Client: My target is a DUF4031 domain-containing protein from Pseudomonadota: MAVYVDDAAIVWKGKPRFHLSADSVDELHGFAQAVGINRCWYHAGARHPHYDITEPQRATAIANGAIAVSQRELMQVARRINRNSVSGNAR

The starting minibinder is: SRAARRFIRRSIRILRILRREARRYGRLAQRAKRLGLRGRKRRYAREAKRAFAEADYTIDAALDVAPPSDVRTSRRLLRIIWQIHFAMKDAED

Folding the sequences together gives this model.
């Protein structure tokens, strides 16, 4: 029942990018909507559901209760969300 | 262990190949977009997505083997897959 943001800082199109994920898809989308992160930044087709966010968006997410974690921890959260959300799908 | 290190090195080689492929398809998709070739652009974007999907499976296995205390290895693997992901986004754009 938590939302997480990593410290990736992967530069893309000139700006560092970070990843937002959660314990469930519903929590992830609800949180993103609440803090104004557009759904178009959601990567729905990955086995690692997440939003790609900018540095100001990361700061806003943390200010609104997202937990700062490592890239490894974020990936593990996202892997878990996929397994829980896709019942009967072993991909 | 020695087997774990070999597996991780192989995984990194695979991820680098997939990164190169995803980046190539990203460039091809953008060229197709500029030329108005929407069908071709879509096919290239699909190939970049396939490369990312293979990278996704590759990194899952590598992270299961890499010790959590090996922060350098984890960082290296994760940076590569996120770069592949962004190449896919470039292809889809």

Where do they meet?

Consultant: Binder helix 2 faces the target's Arg47, His48 and Arg79. Helix 3 lies against the target's Ile10, Trp12, Met75 and several histidines, while the connecting loop meets target Arg72. Every structure and binding outcome here is a computational prediction, not a measurement.

Client: Does L63W hurt or help binding?

Consultant: It hurts badly, by prediction. In helix 2, Leu63 hydrogen-bonds through its backbone to target Arg72. With tryptophan, the binder cannot be placed reliably, perhaps because the ring is too bulky.

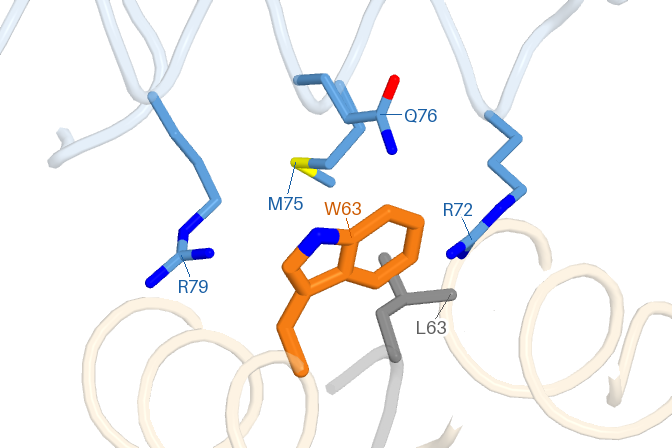
L63W near target Arg72, Met75 and Arg79, with the old side chain gray, the new one orange and target residues blue. Each close-up shows one of several predicted models, with close polar atoms joined by dashes; some don't hold up in repeat predictions, and the text doesn't count them.

Client: Does F86V hurt binding?

Consultant: No, it is predicted to help, and this design becomes the parent. In helix 3, Phe86 touches target Ile10, Trp12, Arg17 and Asp52; valine keeps only Trp12. Some contacts elsewhere disappear, but binder Trp82 gains packing against target Ile10 and a hydrogen bond to Gln71, which may explain the benefit.

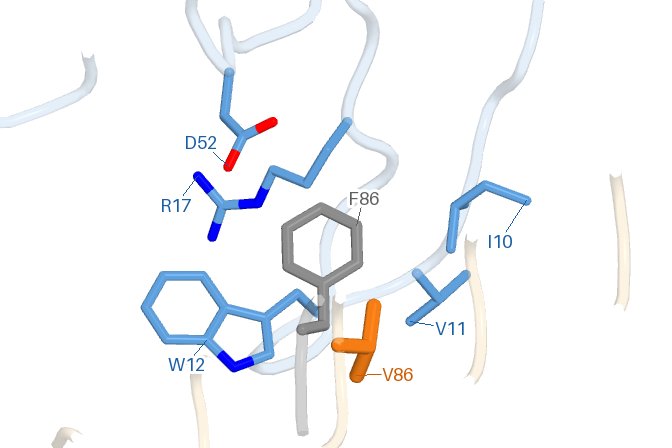
F86V beside target Ile10, Trp12, Arg17 and Asp52.

Client: Is it true that D60E leaves binding unaffected?

Consultant: No, predicted binding drops sharply. Glutamate keeps Asp60's salt bridges to target Arg47 and Arg79 but loses its hydrogen bond to His48 and its packing against Arg47. Binder Trp82 also loses its bond to target Gln71. The charge is unchanged, so length seems to matter.

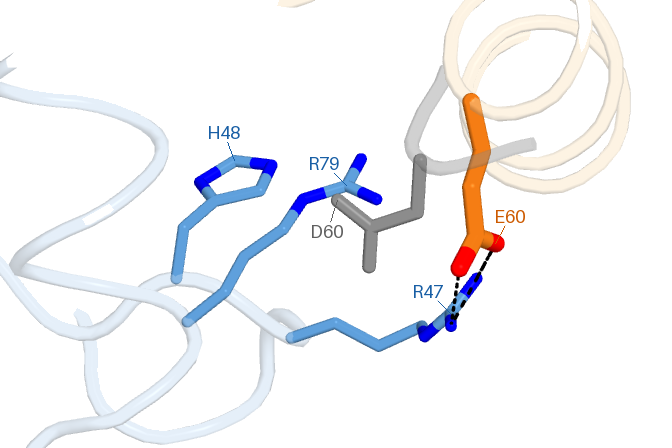
D60E with target Arg47, His48 and Arg79.

Client: How does L63D compare with the parent?

Consultant: It probably underperforms by a wide margin. Aspartate forms a salt bridge with target Arg72, but gives up leucine's backbone bond to that residue and its contact, in this parent, with target Met75. A charge pair appears to be a poor substitute for that fit.

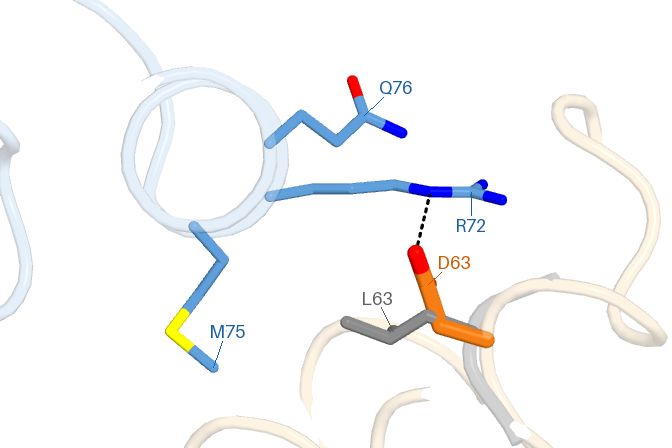
L63D near target Arg72, Met75 and Gln76.

Client: Does H85E improve, impair or maintain binding?

Consultant: It improves predicted binding and is carried forward. His85 rests against target His43 and His50, whereas glutamate loses that packing and sits near the similarly charged target Asp52. These contacts do not explain the gain.

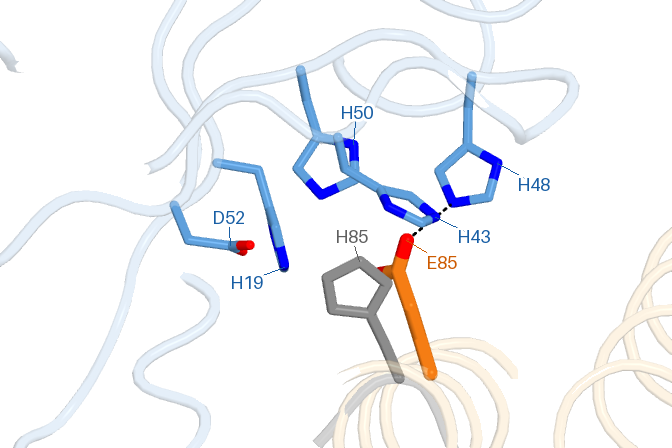
H85E among target His43, His50 and Asp52.

Client: Is I81Y likely to strengthen binding?

Consultant: Yes, that is the prediction, and it joins the parent. Ile81 only grazes target Met75. Tyrosine packs against it and hydrogen-bonds to target His48, so its longer reach and polar tip seem to suit both neighbours.

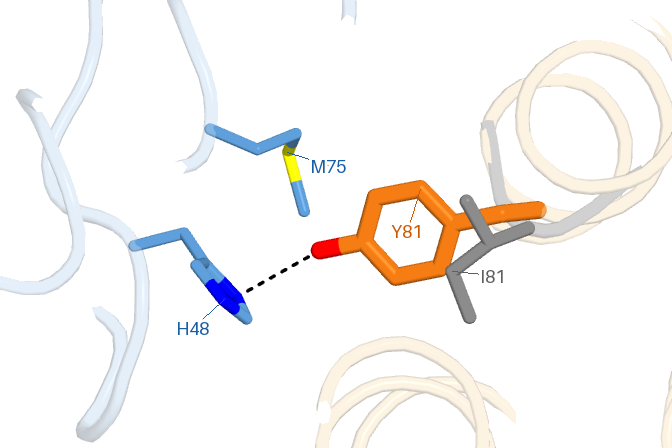
I81Y with target His48 and Met75.

Client: Does A66V hurt or help?

Consultant: Neither, by prediction, so the parent stays. This loop position bonds to target Arg72 through its backbone, which valine can do as well as alanine.

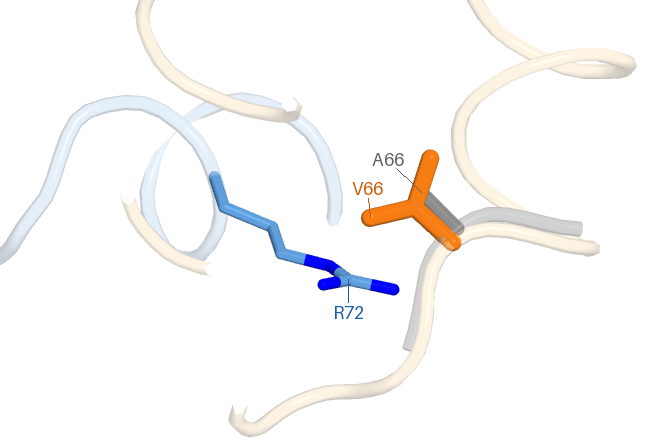
A66V beside target Arg72.

Client: Does K89L hurt binding?

Consultant: No, modelled binding is essentially unchanged, and Lys89 stays. Leucine retains the contact with target Trp12 but loses His43 and the salt bridge to Asp52, suggesting that this bridge is dispensable.

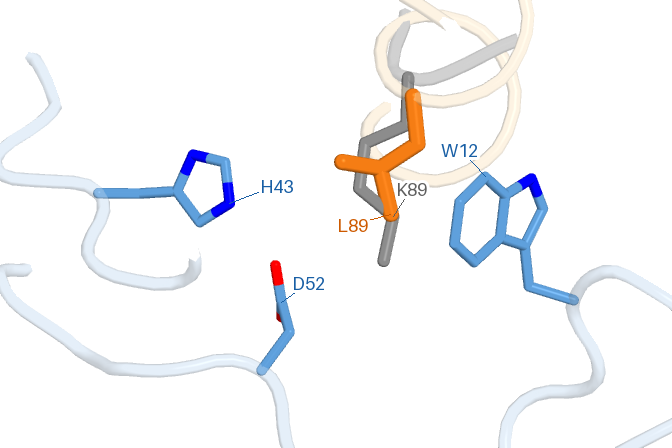
K89L near target Trp12, His43 and Asp52.

Client: Would D93R leave binding unaffected?

Consultant: Yes, essentially unaffected in the prediction, and it is not kept. A salt bridge to target Lys13 gives way to two neighbouring positive charges. The binder's terminal residue may be mobile enough to tolerate that.

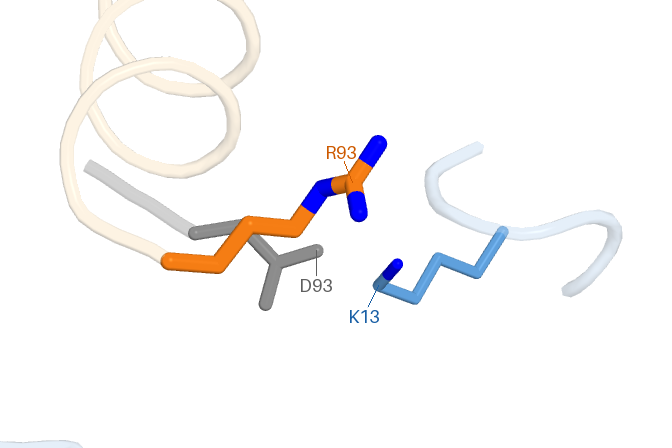
D93R beside target Lys13.

Client: How does D64E fare against the parent?

Consultant: It probably matches the parent, which stays. Asp64 forms a salt bridge with target Arg79, while glutamate finds no lasting partner. Binder Asp60 still pairs with that arginine, perhaps cushioning the loss.

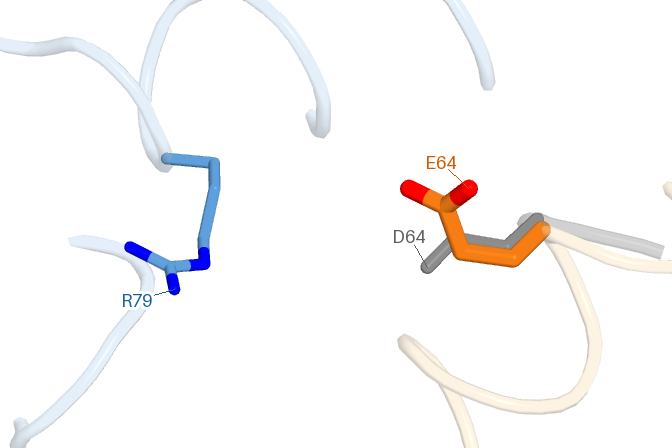
D64E beside target Arg79.

Client: Would Y81S improve, impair or maintain binding?

Consultant: It is expected to impair binding severely. Serine loses both the hydrogen bond to target His48 and the packing against Met75. It has a hydroxyl too, but apparently needs tyrosine's ring to span the gap.

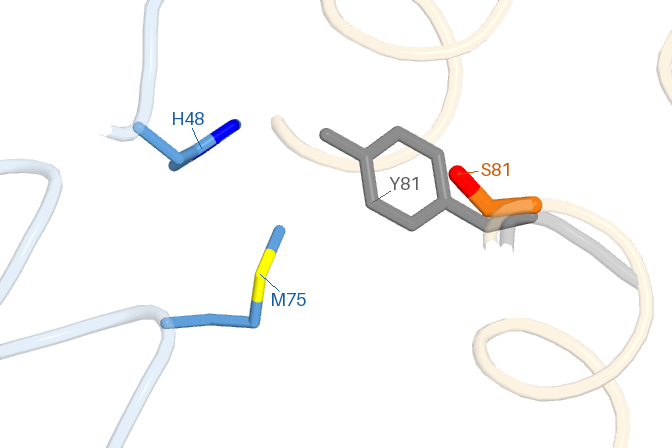
Y81S with target His48 and Met75.

Client: Is E85D likely to strengthen binding?

Consultant: No, it is predicted to be neutral, so Glu85 stays. In the current parent, glutamate hydrogen-bonds to target His50. The shorter aspartate loses that bond and remains near target Asp52, but binder Lys89 now bonds to that histidine, possibly compensating.

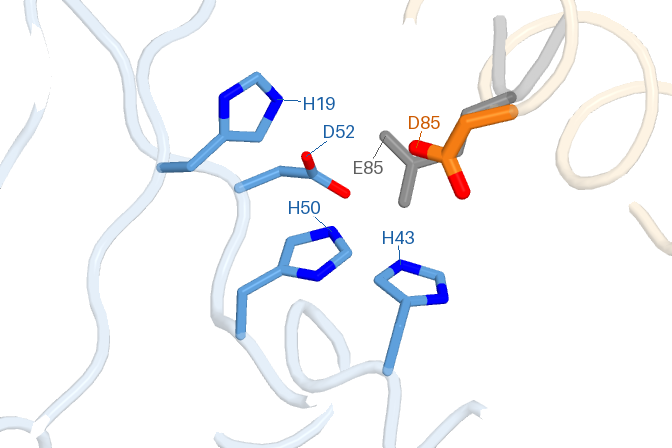
E85D among target His19, His43, His50 and Asp52.

Client: Does D64S help or hurt?

Consultant: Neither is expected, and the parent stands. Serine loses the salt bridge to target Arg79, as glutamate does, again suggesting that it contributes little.

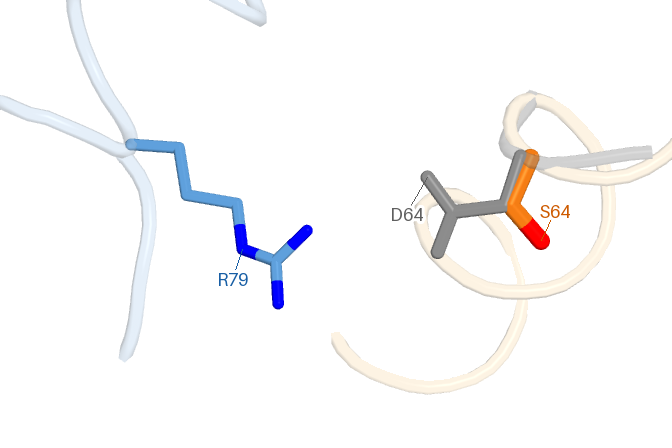
D64S near target Arg79.

Client: Does P68K hurt binding?

Consultant: No, computed binding is about the same, and Pro68 stays. Either residue merely brushes target Arg72 from the loop. A new backbone bond from binder Pro67 to that arginine brings no evident benefit.

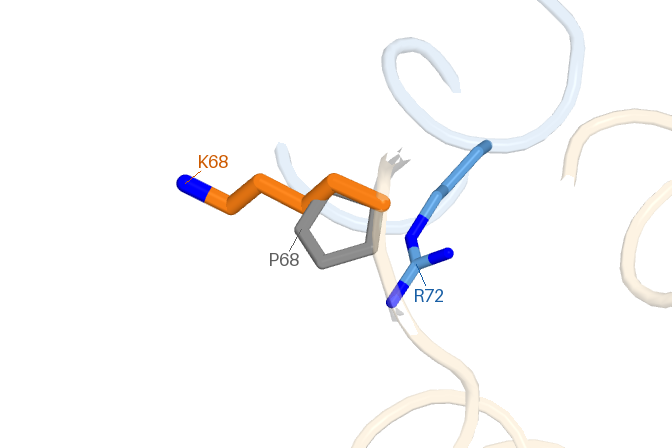
P68K near target Arg72.

Client: Is it true that W82Y leaves binding unaffected?

Consultant: No, predicted binding drops. Trp82 lies against target Ile10, His19, His50 and Met75 and hydrogen-bonds to Gln71. Tyrosine keeps only Ile10 and His19, presumably because one ring cannot cover the same surface.

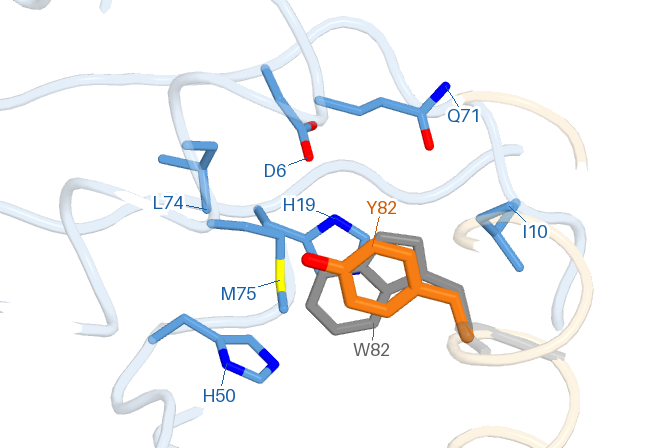
W82Y among target Ile10, His19, His50, Gln71 and Met75.

Client: How does D93Q compare with the parent?

Consultant: It probably matches it and is not adopted. A hydrogen bond replaces the salt bridge to target Lys13, another sign that charge matters little at this end.

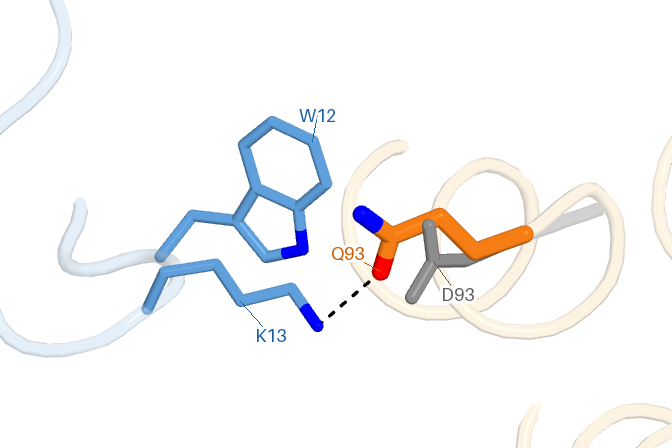
D93Q near target Trp12 and Lys13.

Client: Does S74T improve, impair or maintain binding?

Consultant: It likely maintains binding, by prediction, and Ser74 stays. In this parent, serine hardly reaches target Arg72. Threonine hydrogen-bonds to it, without apparent advantage.

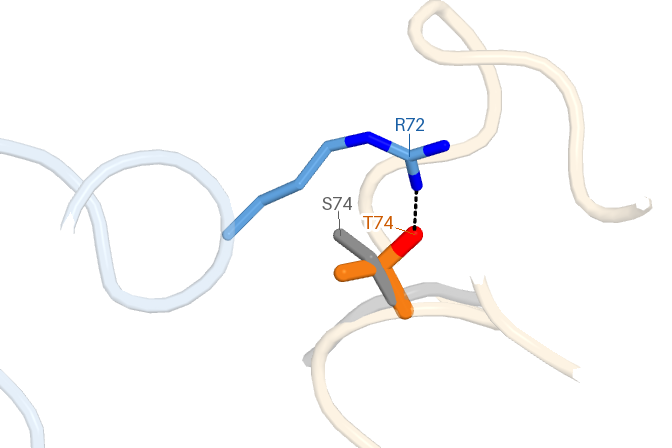
S74T beside target Arg72.

Client: Is W82H likely to strengthen binding?

Consultant: No, it is predicted to weaken it. Histidine keeps target Ile10 and the bond to Gln71, but loses His19, His50 and Met75, and neighbouring contacts shift. The hydrogen bond seems insufficient without tryptophan's broad face.

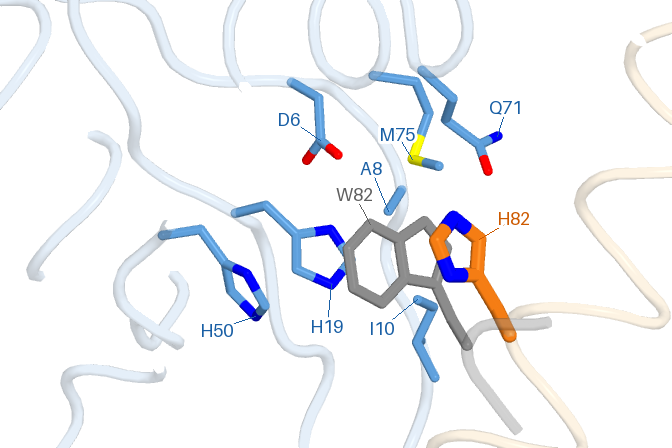
W82H among target Ile10, His19, His50, Gln71 and Met75.

Client: Does V86Y hurt or help?

Consultant: Neither, as modelled, so Val86 stays. Tyrosine keeps target Trp12, adds Ile10 and Arg17, and hydrogen-bonds to His19. More contacts need not mean a better design, and since this ring is tolerated, size alone cannot explain valine's advantage over phenylalanine.

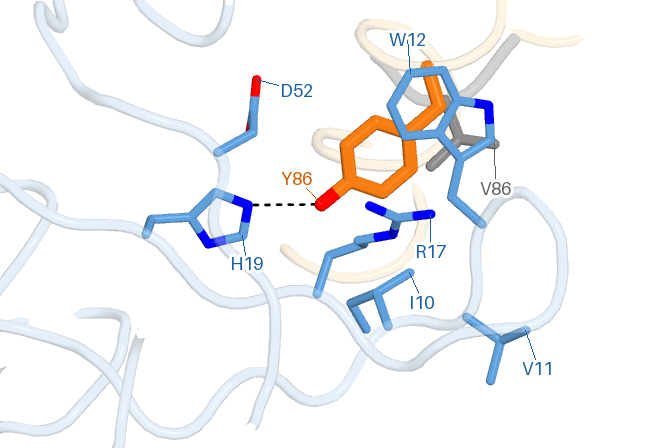
V86Y with target Ile10, Trp12, Arg17 and His19.

Client: Which design is best overall?

Consultant: F86V+H85E+I81Y, predicted to bind far better than the start, with a confidently modelled interface: SRAARRFIRRSIRILRILRREARRYGRLAQRAKRLGLRGRKRRYAREAKRAFAEADYTIDAALDVAPPSDVRTSRRLLRIYWQIEVAMKDAED

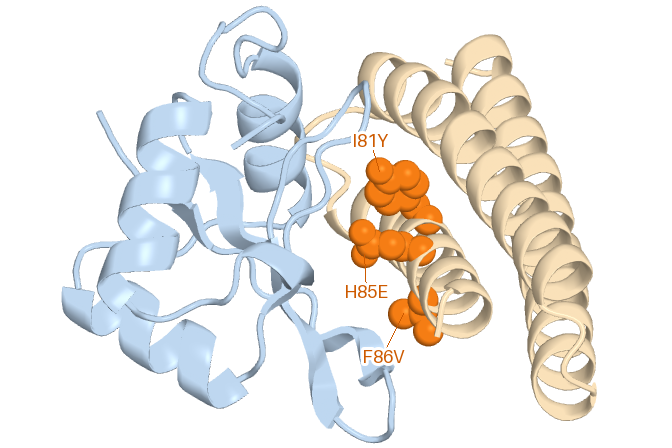
The whole final complex, target pale blue and binder pale orange, with the side chains changed by F86V+H85E+I81Y as orange spheres.

Client: What does this target want from a binder?

Consultant: The predictions favor two large aromatics on binder helix 3: Tyr81, reaching target His48 and Met75, and Trp82, spanning target Ile10, His19, His50 and Met75. Further along, they favor glutamate or aspartate at binder position 85, and valine or tyrosine at 86, against target Trp12.

On helix 2, they favor the short acid Asp60, which engages target Arg47, His48 and Arg79 together, and the medium-sized, nonpolar Leu63 beside target Met75. Binder positions 64, 66, 68, 74, 89 and 93 tolerate the individual mutations tried, even where a salt bridge disappears.

The changes to avoid, by these predictions, are a longer acid at 60, tryptophan or aspartate at 63, a short side chain at 81 and a smaller ring at 82.